User: The target is a WYL domain-containing protein from Hyphomicrobiales.

Target sequence: MQSATYTLFRNAILGEQQVVCHYDGRLRELCPHIIGTNRRGEEVVLAWQFAGESSGPLPQWRCLKLANVSNARTREGRWHEGGSHRSTQTCVSEIDLDINVHVRKRR

Starting minibinder: MKKEIMKQIKRFIEMVEKNLGSPEEVKDALDRLEDAVNAFGYNVGVDPSYSEEEKQKIKKAVVAFNDKIDKGASLKEIVEALKVLLRVLYSV

Here is the predicted structure of the unmutated complex.
């Protein structure tokens, strides 16, 4: 069963929308890129954090367990394309939706 | 971001080795560290300032850490995998 948060993030990928949420008590402003489940079947998203709270430099990729996300909402705004997806990523093991494969398709 | 993840790893290792926190707090801390480590591994993979050799060393250590978690390894075994990752990070 997909959570409401999963549906929100999935729709944001389809619509190229930003997501604003809290994760580990920190405000995150994200462009979600890949959504699915990890090796334990937990709902996860690989998202590009372009703003919000971070102890390290921004922008950067974040691996979010969606059960730990709170106060999520979508927002229209500039799409931040992020870095290349060429490296094997360990966040999302069973991919449901990848923006560069299923939405943007480099034409 | 290397400094950030190294700080988080050291903090978790200290927590386990000094028997700090409840079992629930340790589990929550490990869950958060797993997320951070996996994000870090991906960020390194797309970062041109790392050589391919450096990227592969880091990825191997991240995969080994994930394998321990997936197999339900003890906290001691997980800490040892994190120490390997930390040593790799000091070398790059």
């Amino acid at each position: 069963m997909q959570s409401a948060t999963y549906t929100l993030f999935r729709n944001a990928i389809l619509g190229e929308q930003q997501v604003v949420c809290h994760y580990d008590g920190r405000l995150r402003e994200l462009c979600p890129h890949i959504i699915g489940t990890n090796r334990r079947g937990e709902e996860v998203v690989l998202a590009w954090q372009f703003a919000g709270e971070s102890s390290g430099p921004l922008p950067q990729w974040r691996c979010l367990k969606l059960a730990n996300v709170s106060n999520a909402r979508t927002r229209e705004g500039r799409w931040h394309e992020g870095g290349s997806h060429r490296s094997t990523q360990t966040c999302v093991s069973e991919i449901d939706l990848d923006i560069n494969v299923h939405v943007r398709k480099r034409r | 971001m290397k400094k950030e993840i190294m700080k988080q790893i050291k903090r978790f290792i200290e927590m386990v080795e000094k028997n700090l926190g409840s079992p629930e707090e340790v589990k929550d801390a490990l869950d958060r560290l797993e997320d951070a480590v996996n994000a870090f591994g991906y960020n390194v993979g797309v970062d041109p300032s790392y050589s391919e050799e450096e990227k592969q060393k880091i990825k191997k250590a991240v995969v080994a850490f994930n394998d321990k978690i997936d197999k339900g390894a003890s906290l001691k075994e997980i800490v040892e995998a994190l120490k390997v990752l930390l040593r790799v990070l000091y070398s790059v």

All structures and outcomes here are computed predictions, not measurements. What does the binder mutant Glu4Gln/Ile69Val do?

Model: Glu4, in helix 1, hydrogen-bonds to target Ser55 and Gly56; Ile69, in helix 3, grazes target Arg40. Predicted affinity is about unchanged, so the start remains the working design. Gln4 loses both bonds, suggesting they matter little, and Val69 stays peripheral.

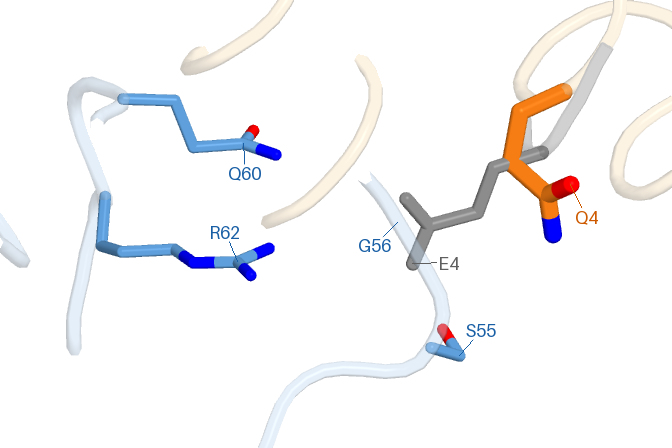
Glu4Gln, with the old side chain gray, the new one orange, and target residues including Ser55 and Gly56 blue. These views use one predicted model apiece and draw its polar contacts as dashes; a bond that most other predictions lack is treated as absent in the text.

User: What about Glu34Gln/Ala39Leu?

Model: In helix 2, Glu34 forms salt bridges with target Arg40 and Lys65, and Ala39 rests against target Arg62. Computed binding goes down. No reliable bound arrangement emerges, so lost charge pairing and crowding are only possible explanations.

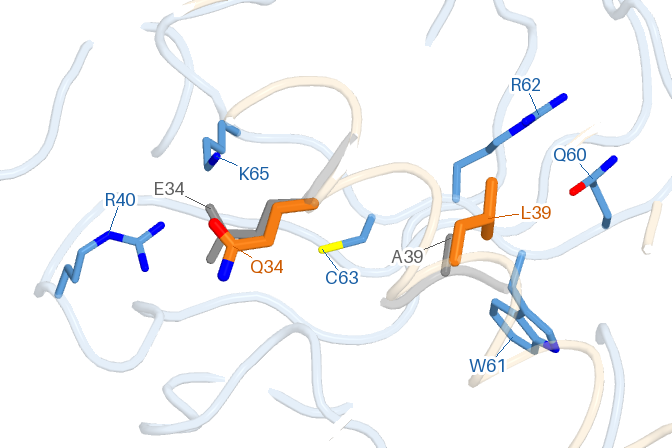
Glu34Gln/Ala39Leu overlaid on the earlier pose, with target Arg40, Arg62 and Lys65.

User: And Asp28Lys/Lys59Tyr?

Model: Asp28, in helix 2, has no stable contact; Lys59, in helix 3, touches and hydrogen-bonds to target Thr88. Predicted affinity rises, and this becomes the working design. Tyr59 lies across target Thr88 and Thr90. That broader packing may help, though Lys28 could contribute without direct contact.

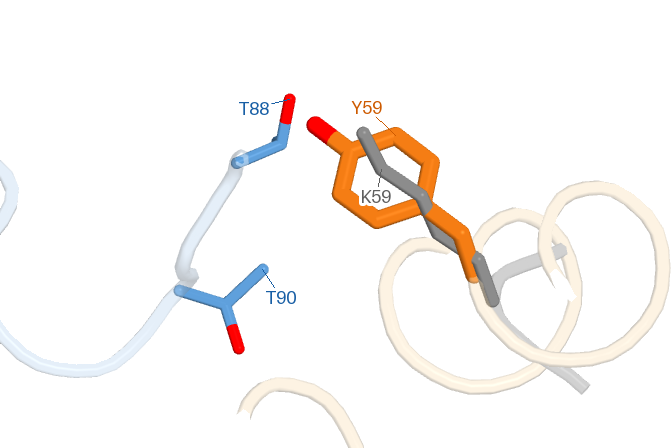
Lys59Tyr beside target Thr88 and Thr90.

User: How does Gly41Phe/Asp70Asn fare?

Model: Gly41, in helix 2, has no consistent partner; Asp70, in helix 3, pairs with target Arg39 and Arg40. Computed binding goes up sharply, and both mutations are kept. Phe41 covers target Thr88 and Thr90, plausibly filling empty space against their methyl groups. Asn70 still touches the first arginine and hydrogen-bonds to the second. Either mutation could carry the gain.

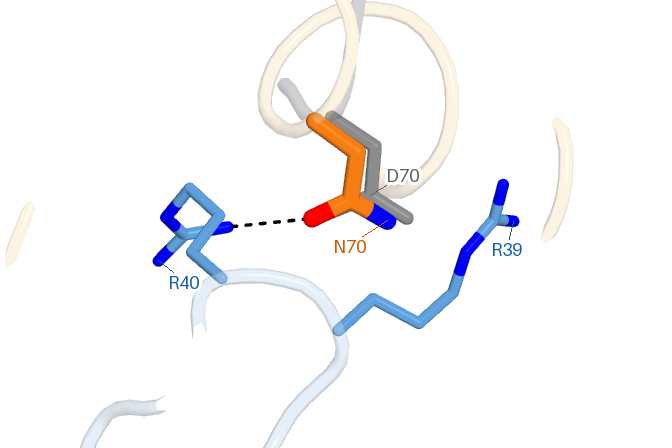
Asp70Asn with target Arg39 and Arg40.

User: What happens with Asn38His/Asn66Leu?

Model: Asn38, in helix 2, sits against target Cys63 and Cys91 and hydrogen-bonds to target Thr90, which Asn66 in helix 3 brushes. Predicted affinity falls steeply. His38 adds backbone hydrogen bonds and Leu66 meets the threonine, but binder Asp31 loses its backbone bond to target Lys65. The larger ring may displace the helix.

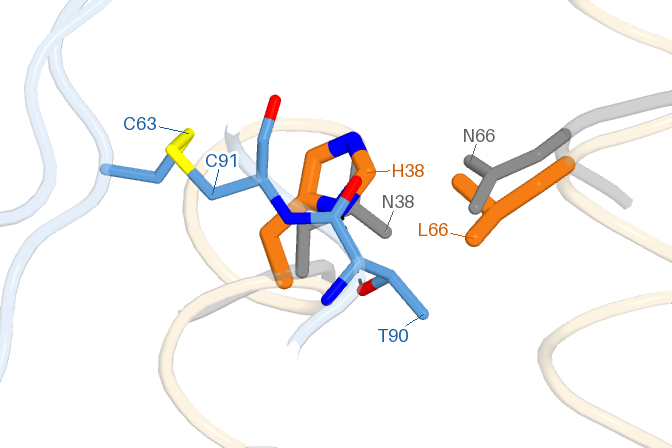
Asn38His/Asn66Leu near target Cys63, Thr90 and Cys91.

User: And Arg32Thr/Tyr42Leu?

Model: In helix 2, Arg32 pairs with target Asp24, while Tyr42 nestles among target Leu46, Trp61 and the loop from His85 to Gln89. The pair is expected to hurt badly. The binder cannot be placed with confidence; losing the well-surrounded ring is a plausible cause, as is losing the salt bridge.

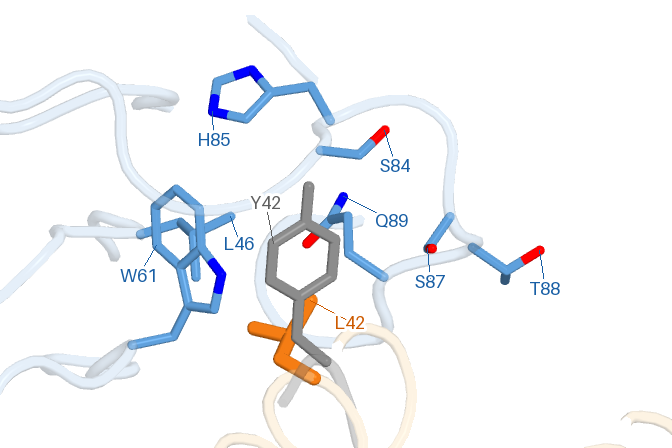
Tyr42Leu among target Leu46, Trp61, His85 and Gln89.

User: What does Asp35Glu/Asn66His do?

Model: Asp35, in helix 2, hydrogen-bonds to target Tyr23 and engages both the backbone and charge of target Lys65; Asn66 skims target Thr90. Predicted affinity decreases greatly. Glu35 keeps the tyrosine bond but loses both polar links to the lysine, while His66 stays marginal. Reach seems to matter alongside charge.

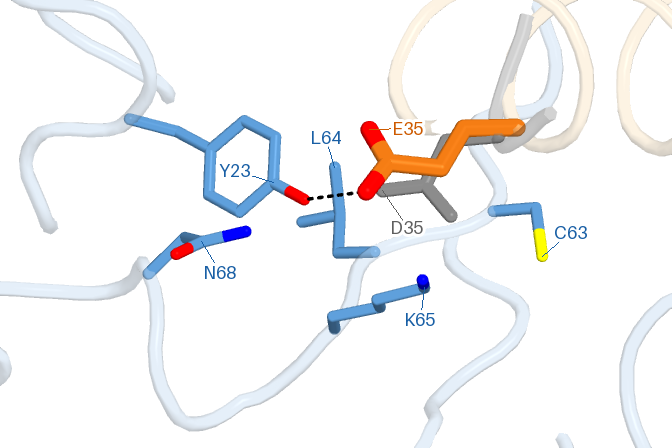
Asp35Glu with target Tyr23 and Lys65.

User: How about Asn38Tyr/Asn66Ser?

Model: Asn38 contacts target Cys63, Thr90 and Cys91; Asn66 scarcely reaches that threonine. Computed binding goes down a long way. Tyr38 touches only the threonine, without a hydrogen bond, and Ser66 remains at the edge. As with histidine, a ring may be too bulky here.

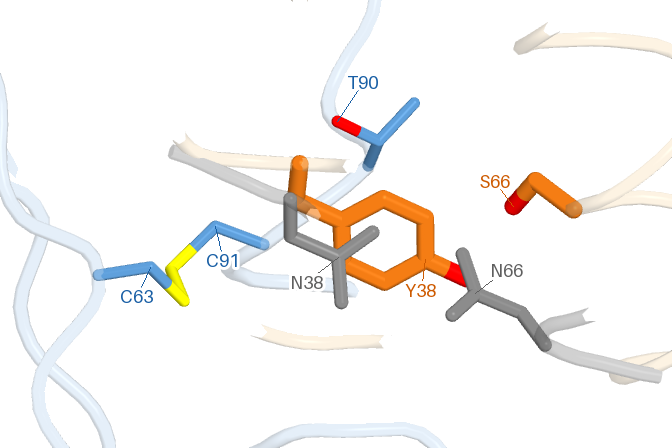
Asn38Tyr/Asn66Ser beside target Cys63, Thr90 and Cys91.

User: And Asp31Gln/Asp35Leu?

Model: Both helix 2 aspartates pair with target Lys65, and they hydrogen-bond to target Asn68 and Tyr23 respectively. Predicted affinity falls sharply. Gln31 makes only glancing contacts, Leu35 rests on target Cys63, and binder Glu34 also loses the lysine. Dismantling this acidic cluster probably explains the drop.

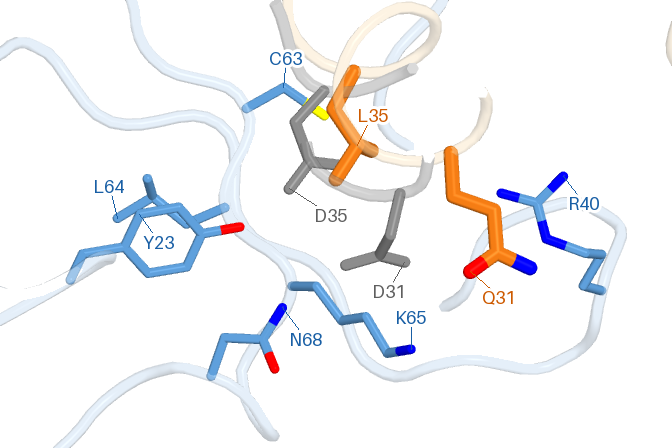
Asp31Gln/Asp35Leu with target Tyr23, Cys63, Lys65 and Asn68.

User: What about Asp35Asn/Val46Ile?

Model: Asp35 links target Tyr23 and Lys65; Val46, late in helix 2, touches target Ser84. This mutant is expected to hurt considerably. Asn35 holds the tyrosine but not the lysine, while Ile46 additionally reaches target Gly83. Asparagine is about aspartate's size, which points to the missing charge, though Ile46 may share responsibility.

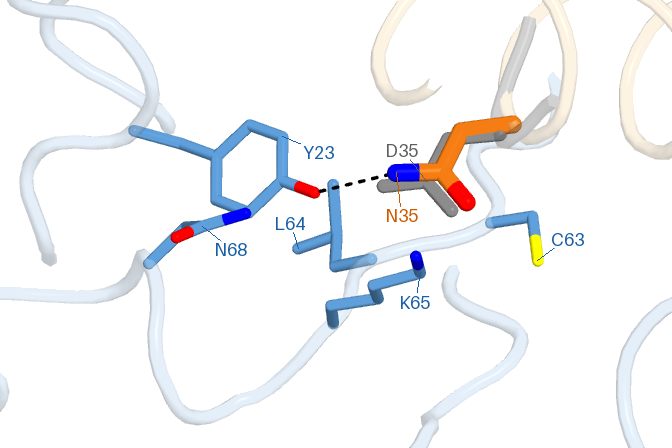
Asp35Asn near target Tyr23, Cys63 and Lys65.

User: How does Asp35Gln/Phe41His compare?

Model: Asp35 bonds to target Tyr23 and Lys65, and Phe41 covers target Thr88 and Thr90. There is a large decrease in predicted affinity. Gln35 retains only the tyrosine bond; His41 bonds to the first threonine's backbone and touches the second. The lost salt bridge and the more polar ring may both cost something.

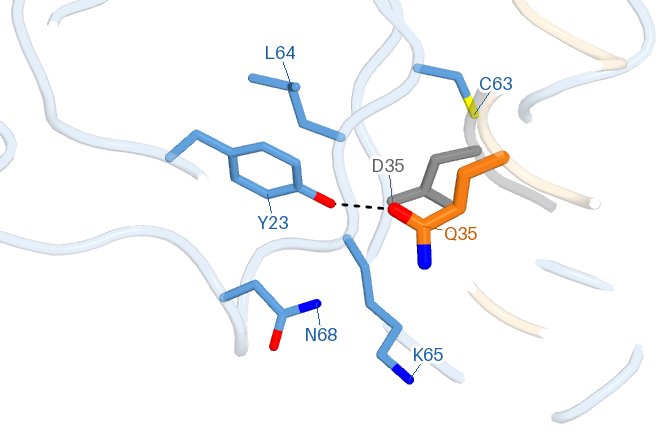
Asp35Gln beside target Tyr23 and Lys65.

User: And Tyr59Thr/Asn70Trp?

Model: Tyr59 spans target Thr88 and Thr90; Asn70 touches target Arg39 and hydrogen-bonds to target Arg40. Computed binding goes down steeply. Thr59 loses steady contact, binder Val62 leaves target Thr90, and Trp70 keeps the packing without the hydrogen bond. Threonine is probably too short, and tryptophan a poor substitute for an acceptor.

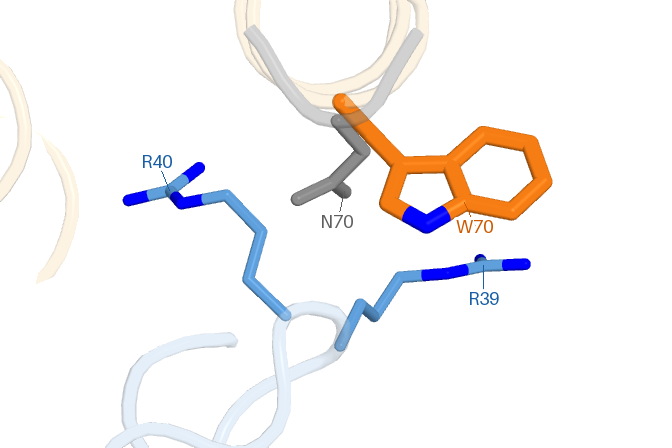
Asn70Trp with target Arg39 and Arg40.

User: What does Phe41His/Asn70Trp do?

Model: Phe41 lies on target Thr88 and Thr90, and Asn70 meets target Arg39 and Arg40. Predicted affinity falls far below the working design's. His41 trades packing for a hydrogen bond to target Thr90, and Trp70 again lacks the bond to target Arg40. The new polar contact apparently cannot offset these losses.

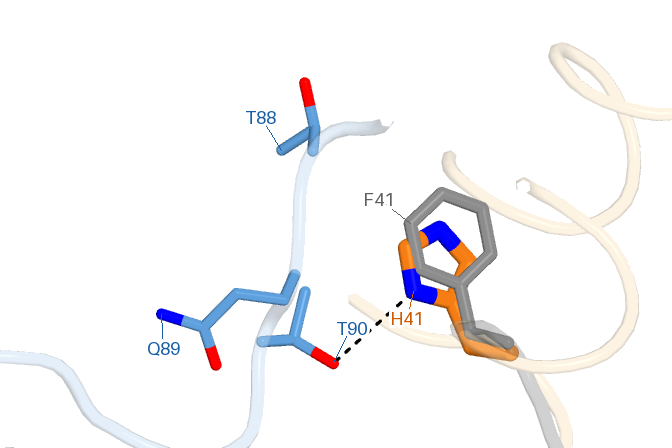
Phe41His near target Thr88, Gln89 and Thr90.

User: How about Ala36Asp/Gly45Ser?

Model: In helix 2, Ala36 has no lasting contact and Gly45 grazes target Ser87. Predicted affinity increases, and both mutations join the working design. Ser45 hydrogen-bonds to the backbone of target Thr88, so its small hydroxyl may secure that loop. Asp36 finds no partner, but its effect cannot be separated out.

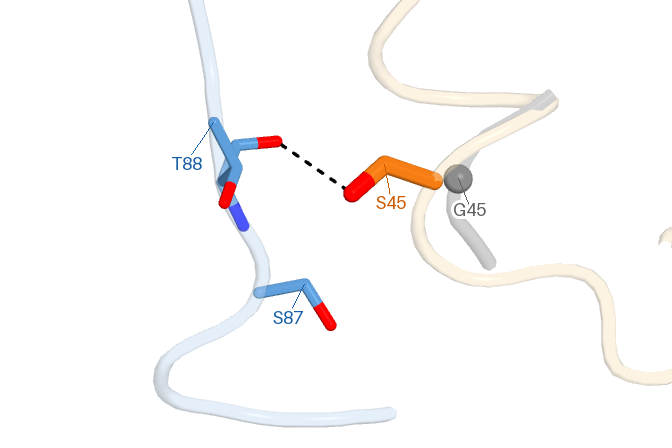
Gly45Ser beside target Ser87 and Thr88.

User: And Met1Ser/Val63Leu?

Model: The N-terminal Met1 touches target Gln60; Val63, in helix 3, brushes target Thr90. Computed binding holds roughly level, so neither mutation is kept. Ser1 loses its contact and Leu63 gains none, suggesting that both positions are peripheral.

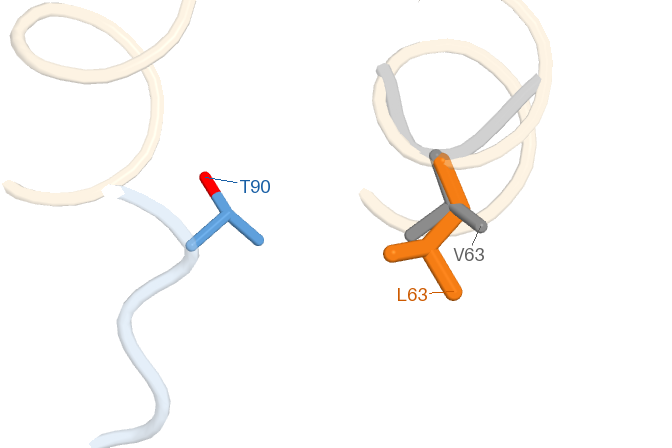
Val63Leu with target Thr90.

User: What happens with Asp35Val/Asn66Tyr?

Model: Asp35 still bonds to target Tyr23 and Lys65, while Asn66 skims target Thr90. The mutations are expected to hurt. Val35 leans on target Cys63 and Lys65, and Tyr66 makes only faint contacts. Nonpolar packing seems unable to replace the carboxylate's bonds.

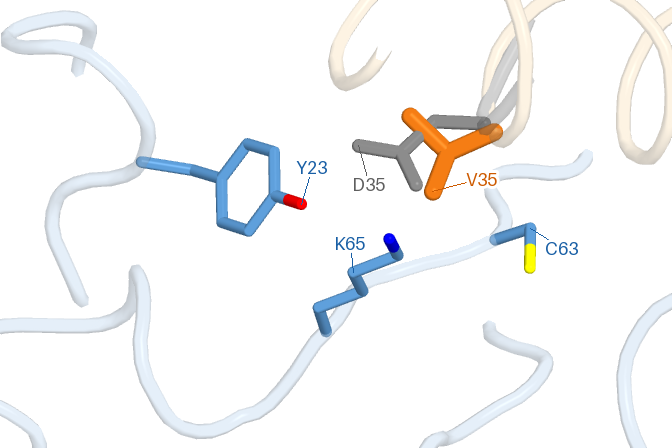
Asp35Val near target Tyr23, Cys63 and Lys65.

User: What about Ala39Leu/Tyr59Phe?

Model: Ala39 sits against target Arg62, and Tyr59 against target Thr88 and Thr90. Predicted affinity decreases sharply, with no dependable model of the complex. Both mutants containing Leu39 behave this way structurally, which hints at crowding, although removing the tyrosine hydroxyl could also matter.

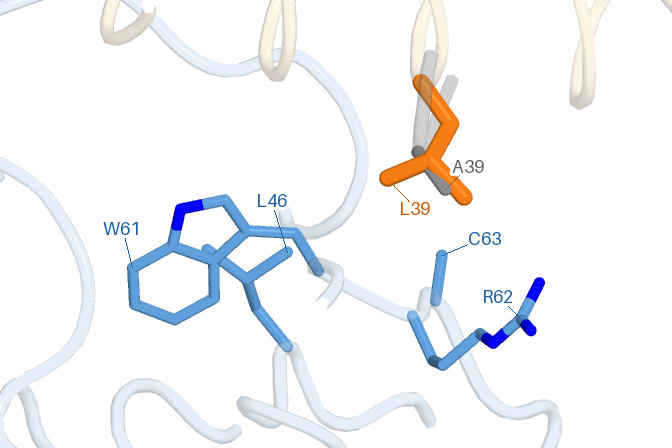
Ala39Leu with target Trp61, Arg62 and Cys63.

User: And Ala39Arg/Val46Ile?

Model: Ala39 touches target Arg62, and Val46 touches target Ser84. Computed binding goes down heavily. Ile46 keeps its contact. Arg39 hydrogen-bonds to target Gln60 but brings positive charge beside target Arg62, and binder Asn43 loses its bond to the backbone of target Trp61. Excess bulk would fit both leucine and arginine, with repulsion an added possibility here.

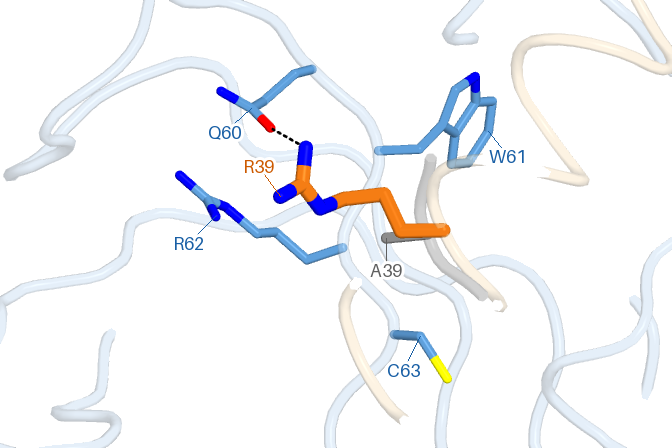
Ala39Arg beside target Gln60, Trp61 and Arg62.

User: Which design ranks highest overall?

Model: The one carrying Asp28Lys/Ala36Asp/Gly41Phe/Gly45Ser/Lys59Tyr/Asp70Asn. Its predicted affinity is far above the start's, and its interface is modelled confidently.

Final sequence: MKKEIMKQIKRFIEMVEKNLGSPEEVKKALDRLEDDVNAFFYNVSVDPSYSEEEKQKIYKAVVAFNDKINKGASLKEIVEALKVLLRVLYSV

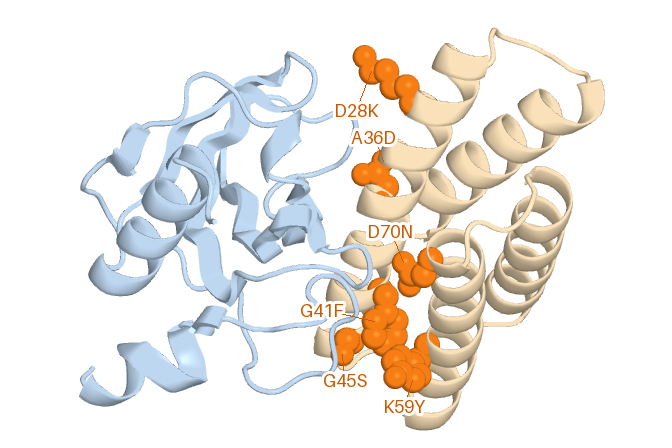
The final complex, with the target pale blue, the binder pale orange and side chains that differ from the start as orange spheres.

User: What does this target want from a binder?

Model: The predictions favor an interface carried by helix 2, although paired mutations leave each residue's role an inference. Binder Asp31, Glu34 and Asp35 place acids around target Lys65, with aspartate's length and charge preferred at 35. Aromatic Tyr42 fits beside target Leu46 and Trp61, while binder Phe41 and Tyr59 cover target Thr88 and Thr90. Compact polar groups suit binder positions 38, 45 and 70, bonding to target Thr90, Thr88 and Arg40 respectively, and binder position 39 is best kept small.

On the binder, the predictions argue against replacing Asp35, enlarging Asn38 or Ala39, removing the rings at 42 or 59, and putting histidine at 41 or tryptophan at 70.